# Redesigning a minibinder for a Porphyromonas DUF695 protein

Our target was a DUF695 domain-containing protein from Porphyromonas.

Target sequence: MAKVSDEMLTVLLEGEHNPELMRFLLVRKELMPHLETGKYPYRIEIRWAYEGDRRGMPADAVGAEMEAFETALSPALERNKLALLAYSCTGEGLKEWVYYTRNLKAFGETLNTALSDLPQFPLSFEADEDREASMFKEVFALAMDMAQEEE

Starting binder sequence: RRRFPASLSEENLDWLREQLRERLGGEVSRRLAERLLEWLVRHRFSDEADVERALDYVAKAYRRGGQVAFAR

Predicted starting complex, target first:
């Protein structure tokens, strides 16, 4: 089985309610064929609320903590082919990561183990079944439309 | 440092390209810098600190995936 590509398309967006704020949407470019296998039916949102700066972005120290979280979690999930990062969005005082996983219980166990040596981060979680990857399809289509405007 | 002038000028473009080059450690396409400058102007970035923060995030994104788009 080939490794899923890490290539991301980043879209710089304005704030949803305040055009002076920034949002960064990162979408995994080559993910759809893997989601279409039906092997990853569960969609998990991980959210981290933070105090945004003037443009809605996290301070450097908070950003470094978020990078530590990502570096600990994503390899652990993908090494076992348990879950795939689909997209993330940072801005307006919130960072969200969306994963698709084979198994919710195993996801939680892997997350707890991967984060065991790190500080307690202010994370919240939502899970939903999304067998057709409908949410990813919508986000991917939006990102691709914006990328085409740069042609 | 003086405030970043929010305009579509060659001076601002040259400055922006150098700032991106410093962050990425290599050549930066003129097109990427033009798109970013246009976006910053449209969204009224005029503070050099604001622009430098935006550049930090854009550079991180570019290193992550190598492609950045700018929504209107």
């Amino acid at each position: 089985m080939a490794k899923v590509s890490d290539e991301m398309l980043t879209v710089l967006l304005e704030g949803e309610h305040n055009p002076e704020l920034m949002r960064f949407l990162l979408v995994r470019k080559e993910l759809m064929p893997h989601l279409e296998t039906g092997k990853y039916p569960y969609r998990i949102e991980i959210r981290w609320a933070y105090e945004g700066d003037r443009r809605g972005m996290p301070a450097d120290a908070v950003g470094a903590e978020m990078e530590a979280f990502e570096t600990a979690l994503s390899p652990a999930l993908e090494r076992n082919k348990l879950a795939l990062l689909a997209y993330s969005c940072t801005g307006e005082g919130l960072k969200e990561w969306v994963y698709y996983t084979r198994n919710l219980k195993a996801f939680g166990e892997t997350l707890n183990t991967a984060l065991s040596d790190l500080p307690q981060f202010p994370l919240s979680f939502e899970a939903d079944e999304d067998r057709e990857a409908s949410m990813f399809k919508e986000v991917f289509a939006l990102a691709m439309d914006m990328a085409q405007e740069e042609e | 440092r003086r405030r970043f002038p929010a305009s579509l000028s060659e001076e601002n473009l040259d400055w922006l390209r150098e700032q991106l080059r410093e962050r990425l450690g290599g050549e930066v396409s003129r097109r990427l810098a033009e798109r970013l400058l246009e976006w910053l102007v449209r969204h009224r970035f005029s503070d050099e600190a604001d622009v430098e923060r935006a550049l930090d995030y854009v550079a991180k994104a570019y290193r992550r995936g190598g492609q950045v788009a700018f929504a209107r």

Every structure and outcome here is a computational prediction, and none was checked in the laboratory.

## Trial 1: A71M

We begin with A71M, which was predicted to be helpful. In the binder's C-terminal loop, Ala71 had made a backbone hydrogen bond with the target's Leu12 and rested against its Leu13 and Met146. Methionine kept all of that and also reached the target's Glu14, so the longer, flexible side chain probably covered more surface. This design became our reference, the best so far, on which further changes were made.

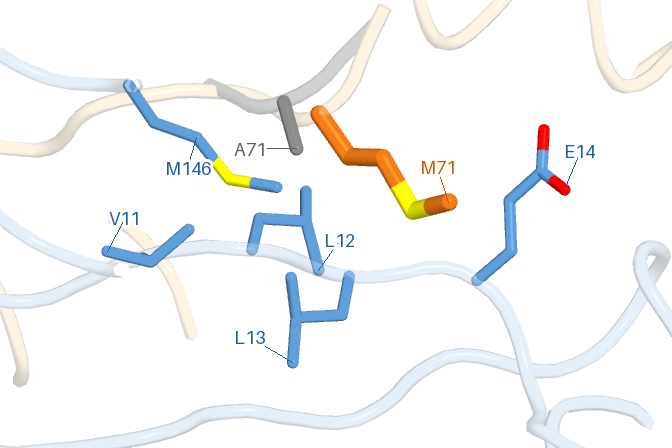
A71M, with the old side chain in gray, the new one in orange, and target residues Val11, Leu12, Leu13, Glu14 and Met146 in blue. These views use one predicted model apiece and draw its polar contacts as dashes; the text goes by what most predictions agree on, which may be fewer bonds.

## Trial 2: F45E

F45E brought a large predicted loss. Phe45, in a binder loop, had lain against the target's Arg55. You might expect glutamate to pair well with arginine, but the variant could not be placed reliably on the target. Aromatic rings can stack on arginine's flat charged group, and perhaps the ring was what this site needed.

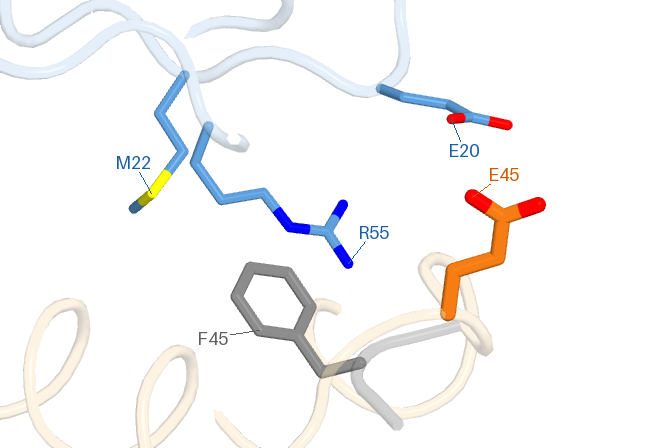
F45E laid onto the reference pose, with target residues Glu20, Met22 and Arg55.

## Trial 3: F70K

With F70K, in the binder's strand, the design was far inferior by the score. Phe70 had packed against the target's Leu12; lysine hydrogen-bonded to that residue through the backbone and leaned on the target's Met146 instead. Elsewhere, the salt bridge from binder Lys60 to target Glu67 disappeared. A charged side chain was probably a poor substitute for a ring covering a hydrophobic patch.

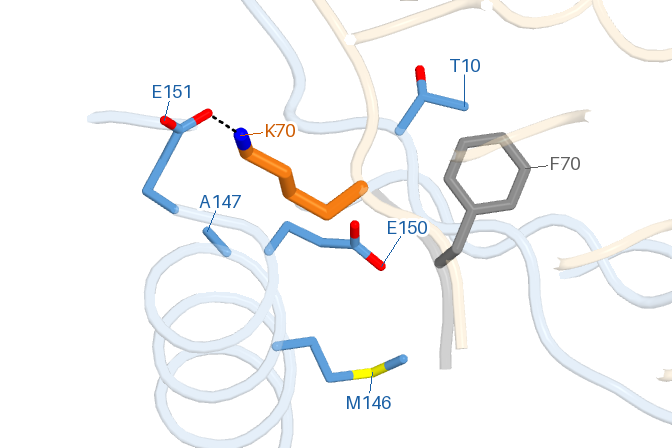
F70K, with the old binder laid onto the new pose, near target residues Thr10, Met146, Ala147 and Glu150.

## Trial 4: R44M

The loop change R44M was predicted to be harmful. Both the old arginine and the new methionine only grazed the target's Arg55. The binder's Asp50 stopped packing against target Arg54, while its Gln67 gained a backbone hydrogen bond with target Thr10. These mixed shifts offered no clear explanation.

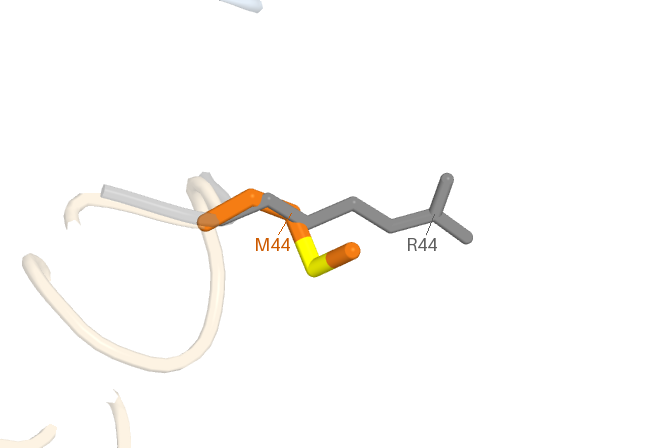
R44M, with no target residue near enough to be drawn.

## Trial 5: R53H

R53H, in the binder's third helix, produced a predicted loss. Arg53 had formed salt bridges with the target's Asp53 and Asp60 and a hydrogen bond to the backbone of its Pro58. Histidine merely brushed the target's Asp53. Being shorter and mostly uncharged, it presumably lacked both the reach and the charge for this acidic patch.

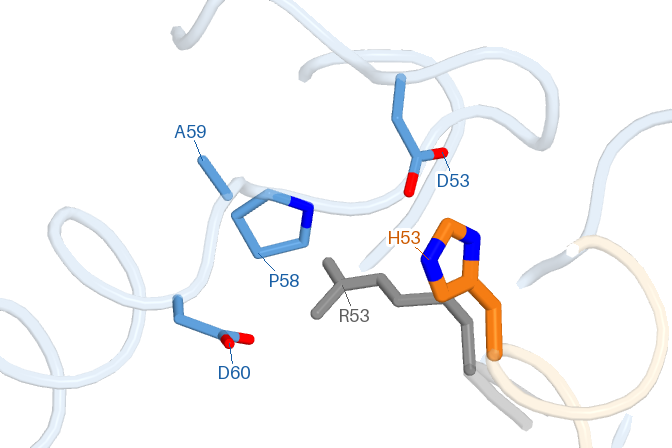
R53H beside target residues Asp53, Pro58, Ala59 and Asp60.

## Trial 6: F45V

Back in the binder's loop, F45V was predicted to be very harmful. Where phenylalanine had rested on the target's Arg55, valine yielded no dependable binding arrangement, so we had no new contacts to read. Valine is hydrophobic but small and branched, which suggested that a nonpolar side chain alone was not enough here.

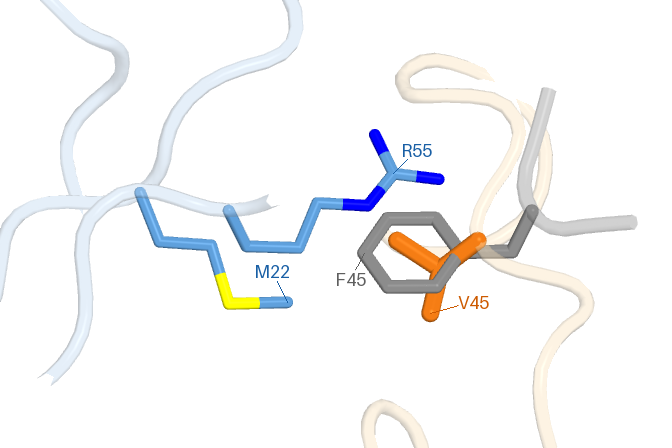
F45V with the target's Met22 and Arg55.

## Trial 7: H43E

Next came H43E, in the binder's second helix, and it was far inferior by the score. His43 had both packed against and hydrogen-bonded to the target's Glu14. The change replaced those contacts with a negative charge close to another negative charge. Repulsion, on top of the lost bond, was the likely cost.

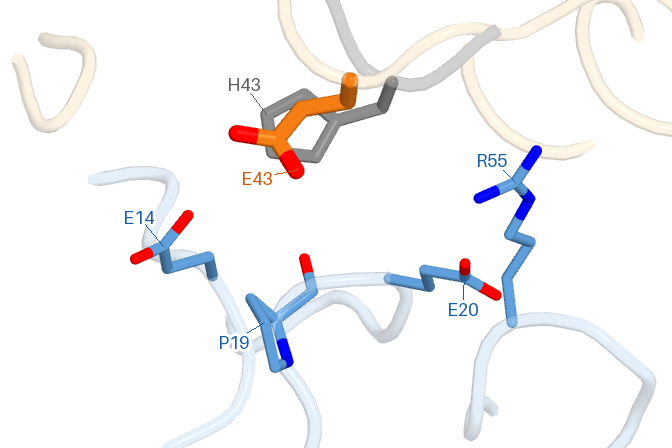
H43E among target residues Glu14, Pro19, Glu20 and Arg55.

## Trial 8: A54P

A54P gave a predicted loss. Ala54, in the binder's third helix, had scarcely reached the target's Met22, and proline actually made fuller contact with it. But proline lacks the backbone hydrogen that a helix needs, and the binder's nearby Tyr57 lost its hydrogen bond to the backbone of target Pro58. Strain in the helix may have outweighed the added packing.

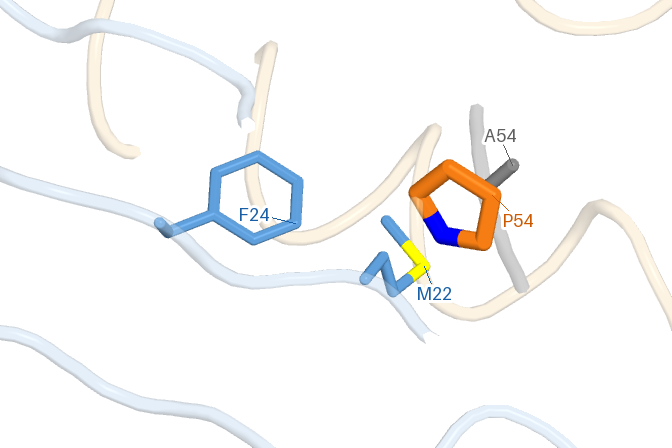
A54P next to the target's Met22 and Phe24.

## Trial 9: R44K, D50G and A69S

R44K, D50G and A69S came together, and the result was a large predicted loss. The binder's Lys44, like the arginine before it, hardly met the target. In the binder's strand, Ser69 kept alanine's backbone pairing and added a hydrogen bond to the backbone of target Ala147.

The sharpest difference lay in the third helix. Binder Asp50 had formed salt bridges with the target's Arg54 and Arg55, and glycine, which also tends to weaken helices, gave them up. That made D50G a natural suspect, although this trial could not separate the changes.

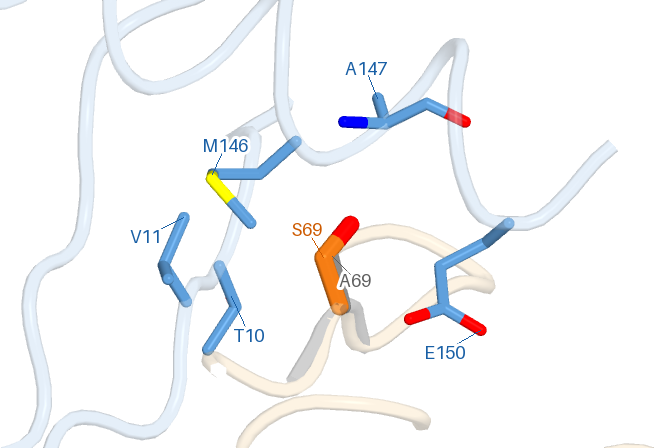
A69S with target residues Thr10, Val11, Met146, Ala147 and Glu150.

## Trial 10: Y57H

Y57H, also in the third helix, was superior by the score. The binder's Tyr57 had packed against the target's Phe24 and Met57 and hydrogen-bonded to the backbone of its Pro58. Histidine kept the packing and dropped the bond. Binder Gln67 gained a hydrogen bond to target Thr10, but other contacts were lost. The smaller ring may have fitted more easily, though the contacts did not really explain the gain. The new reference carried A71M and Y57H.

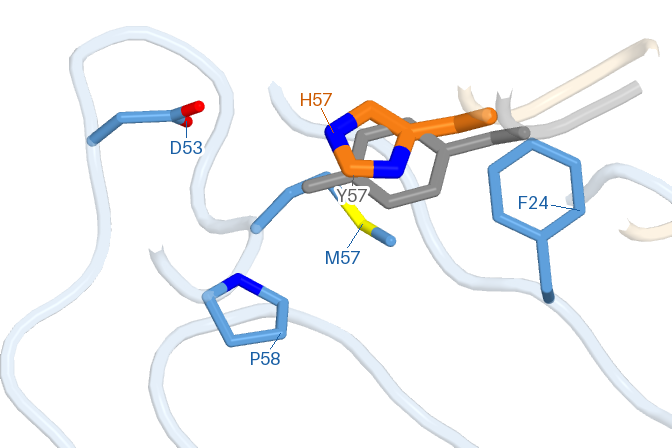
Y57H beside target residues Phe24, Asp53, Met57 and Pro58.

## Trial 11: M71A

M71A restored the starting residue at that position and was predicted to be harmful. Alanine kept the backbone bond with the target's Leu12 and the packing against its Leu13 and Met146, but no longer reached its Glu14. So methionine was favored with either tyrosine or histidine at binder position 57, supporting the idea that its reach mattered.

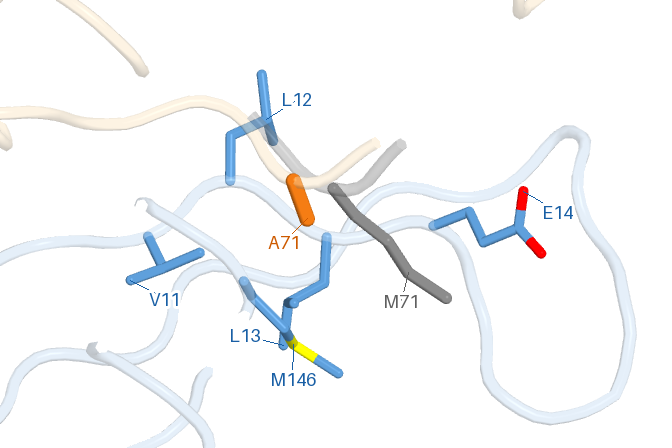
M71A with target residues Val11, Leu12, Leu13, Glu14 and Met146.

## Trial 12: A69V

By the score, A69V was inferior to the reference. The binder's Ala69 had paired with the backbone of the target's Thr10 and Leu12 and touched its Met146. Valine preserved this and added packing against the target's Leu9, Val11, Ala147 and Glu150. Notice that extra contact brought no benefit. One reading is that valine crowded the space between the target's strand and helix.

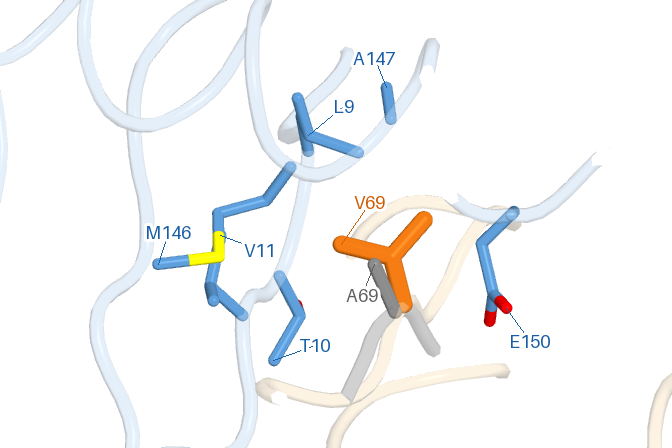
A69V among target residues Leu9, Thr10, Val11, Met146, Ala147 and Glu150.

## Trial 13: R35N, D47H and D50S

The combination of R35N, D47H and D50S was predicted to be strongly harmful. Each old binder residue had made a salt bridge: Arg35 in the second helix with target Glu150, Asp47 in the loop with target Arg54, and Asp50 in the third helix with target Arg55. Their replacements made only glancing contact. Matching the target's charges seemed to matter, but we could not tell which pair mattered most.

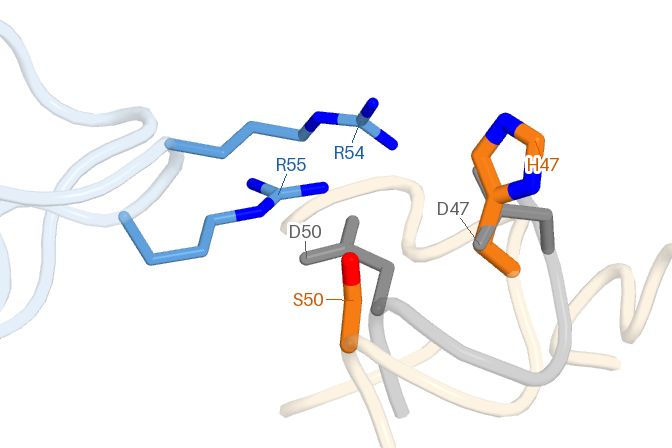
D50S and D47H near the target's Arg54 and Arg55.

## Trial 14: Q67G

Q67G was predicted to be harmless, leaving the design about level with the reference. In the loop before the binder's strand, Gln67 had hydrogen-bonded to the target's Thr10 through its own backbone, and glycine did the same. The side chain apparently contributed little in this setting. The reference kept its glutamine.

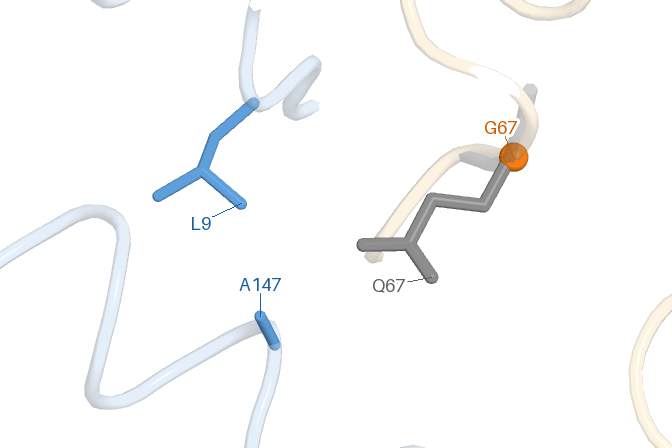
Q67G with the target's Leu9 and Ala147.

## Trial 15: R64K

R64K, in the binder's third helix, led to a predicted loss. Arg64 had hydrogen-bonded to the backbone of the target's Asp6 and lain across its Met8 and Leu26. Lysine kept only the Leu26 contact, and although it found a salt bridge with target Glu70, it also came near the positive charge of target Lys95. Arginine's broader shape and hydrogen bonding probably supplied something that charge alone could not.

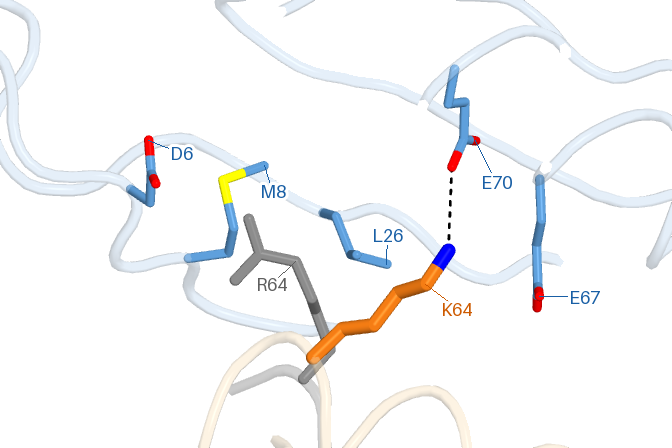
R64K among target residues Asp6, Met8, Leu26, Glu67 and Glu70.

## Trial 16: F45M

F45M left the design far inferior by the score. In this reference, the binder's Phe45 had packed against the target's Met22 and Arg55, and methionine touched both as well, so those contacts did not account for the drop. Still, glutamate, valine and now methionine had all fared badly here. The simplest inference was that the site favored a flat, rigid aromatic ring.

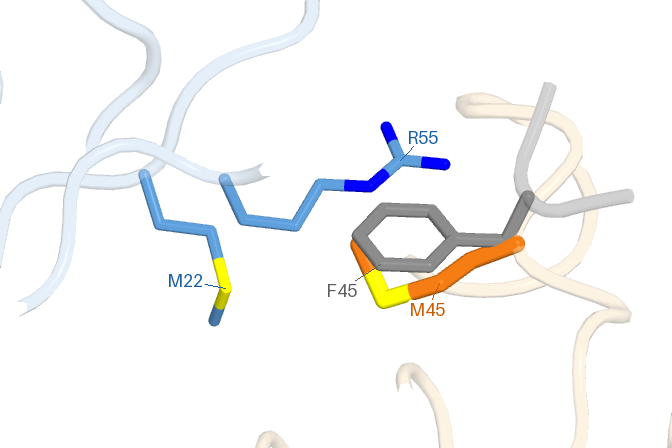
F45M beside the target's Met22 and Arg55.

## Trial 17: P5N, A54L and G66P

P5N, A54L and G66P together brought a predicted gain. In the binder's loops, position 5 had no lasting target contact before or after, and Pro66 just grazed the target's Glu7, where glycine had made no stable contact. In the third helix, Leu54 kept alanine's contact with the target's Met22 and extended to its Phe24. Elsewhere, binder Arg42 gained a salt bridge with target Glu14.

Leucine plausibly filled out a hydrophobic patch while suiting a helix better than proline had, but no variant isolated its effect. All three changes passed into the reference.

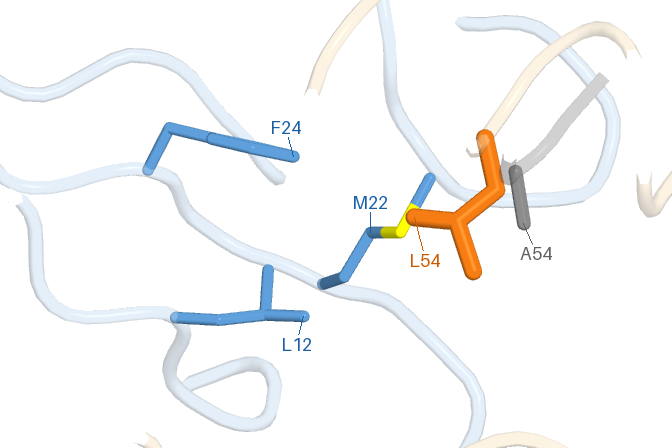
A54L with target residues Leu12, Met22 and Phe24.

## What the predictions favored

The best design overall came from trial 17. It carried P5N, A54L, Y57H, G66P and A71M, was far superior to the start by the score, and had a confidently predicted interface.

Final binder sequence: RRRFNASLSEENLDWLREQLRERLGGEVSRRLAERLLEWLVRHRFSDEADVERLLDHVAKAYRRGPQVAFMR

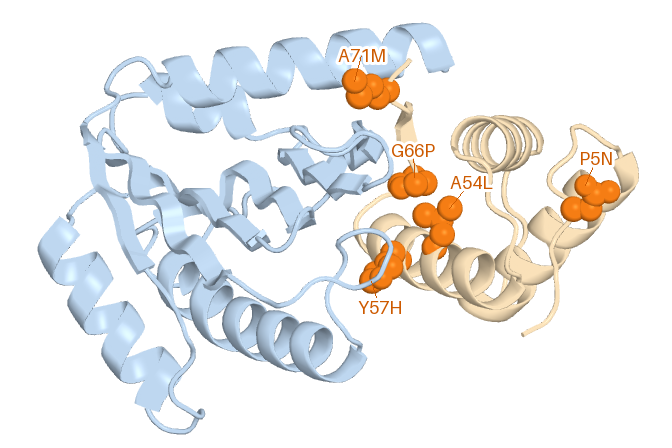
The whole final complex, with the target in pale blue, the binder in pale orange, and side chains that differ from the start as orange spheres.

So what did this target want from a binder? First, the predictions favored a strand paired with the backbone of the target's Thr10 and Leu12. Along that stretch of the binder, they preferred a small alanine at 69, a hydrophobic ring at 70 and methionine's reach at 71, while the side chain at 67 appeared dispensable.

Second, they favored close packing over the target's Met22, Phe24 and Met57, supplied in the final binder by Leu54 and His57. Nearby, the binder's Phe45, resting on target Arg55, tolerated none of the replacements tried.

Third, they favored complementary polar partners. On the binder, that meant His43 facing target Glu14, Arg53 bridging target Asp53 and Asp60, and arginine rather than lysine at 64. Binder Arg35 opposite target Glu150, and binder Asp47 and Asp50 near target Arg54 and Arg55, also looked worth keeping, though they were only changed in groups.

The predictions argued against a negative charge facing the target's Glu14, and against stripping away those salt bridges. They also disfavored proline at binder position 54, extra bulk at 69, and giving up the aromatic rings at 45 and 70.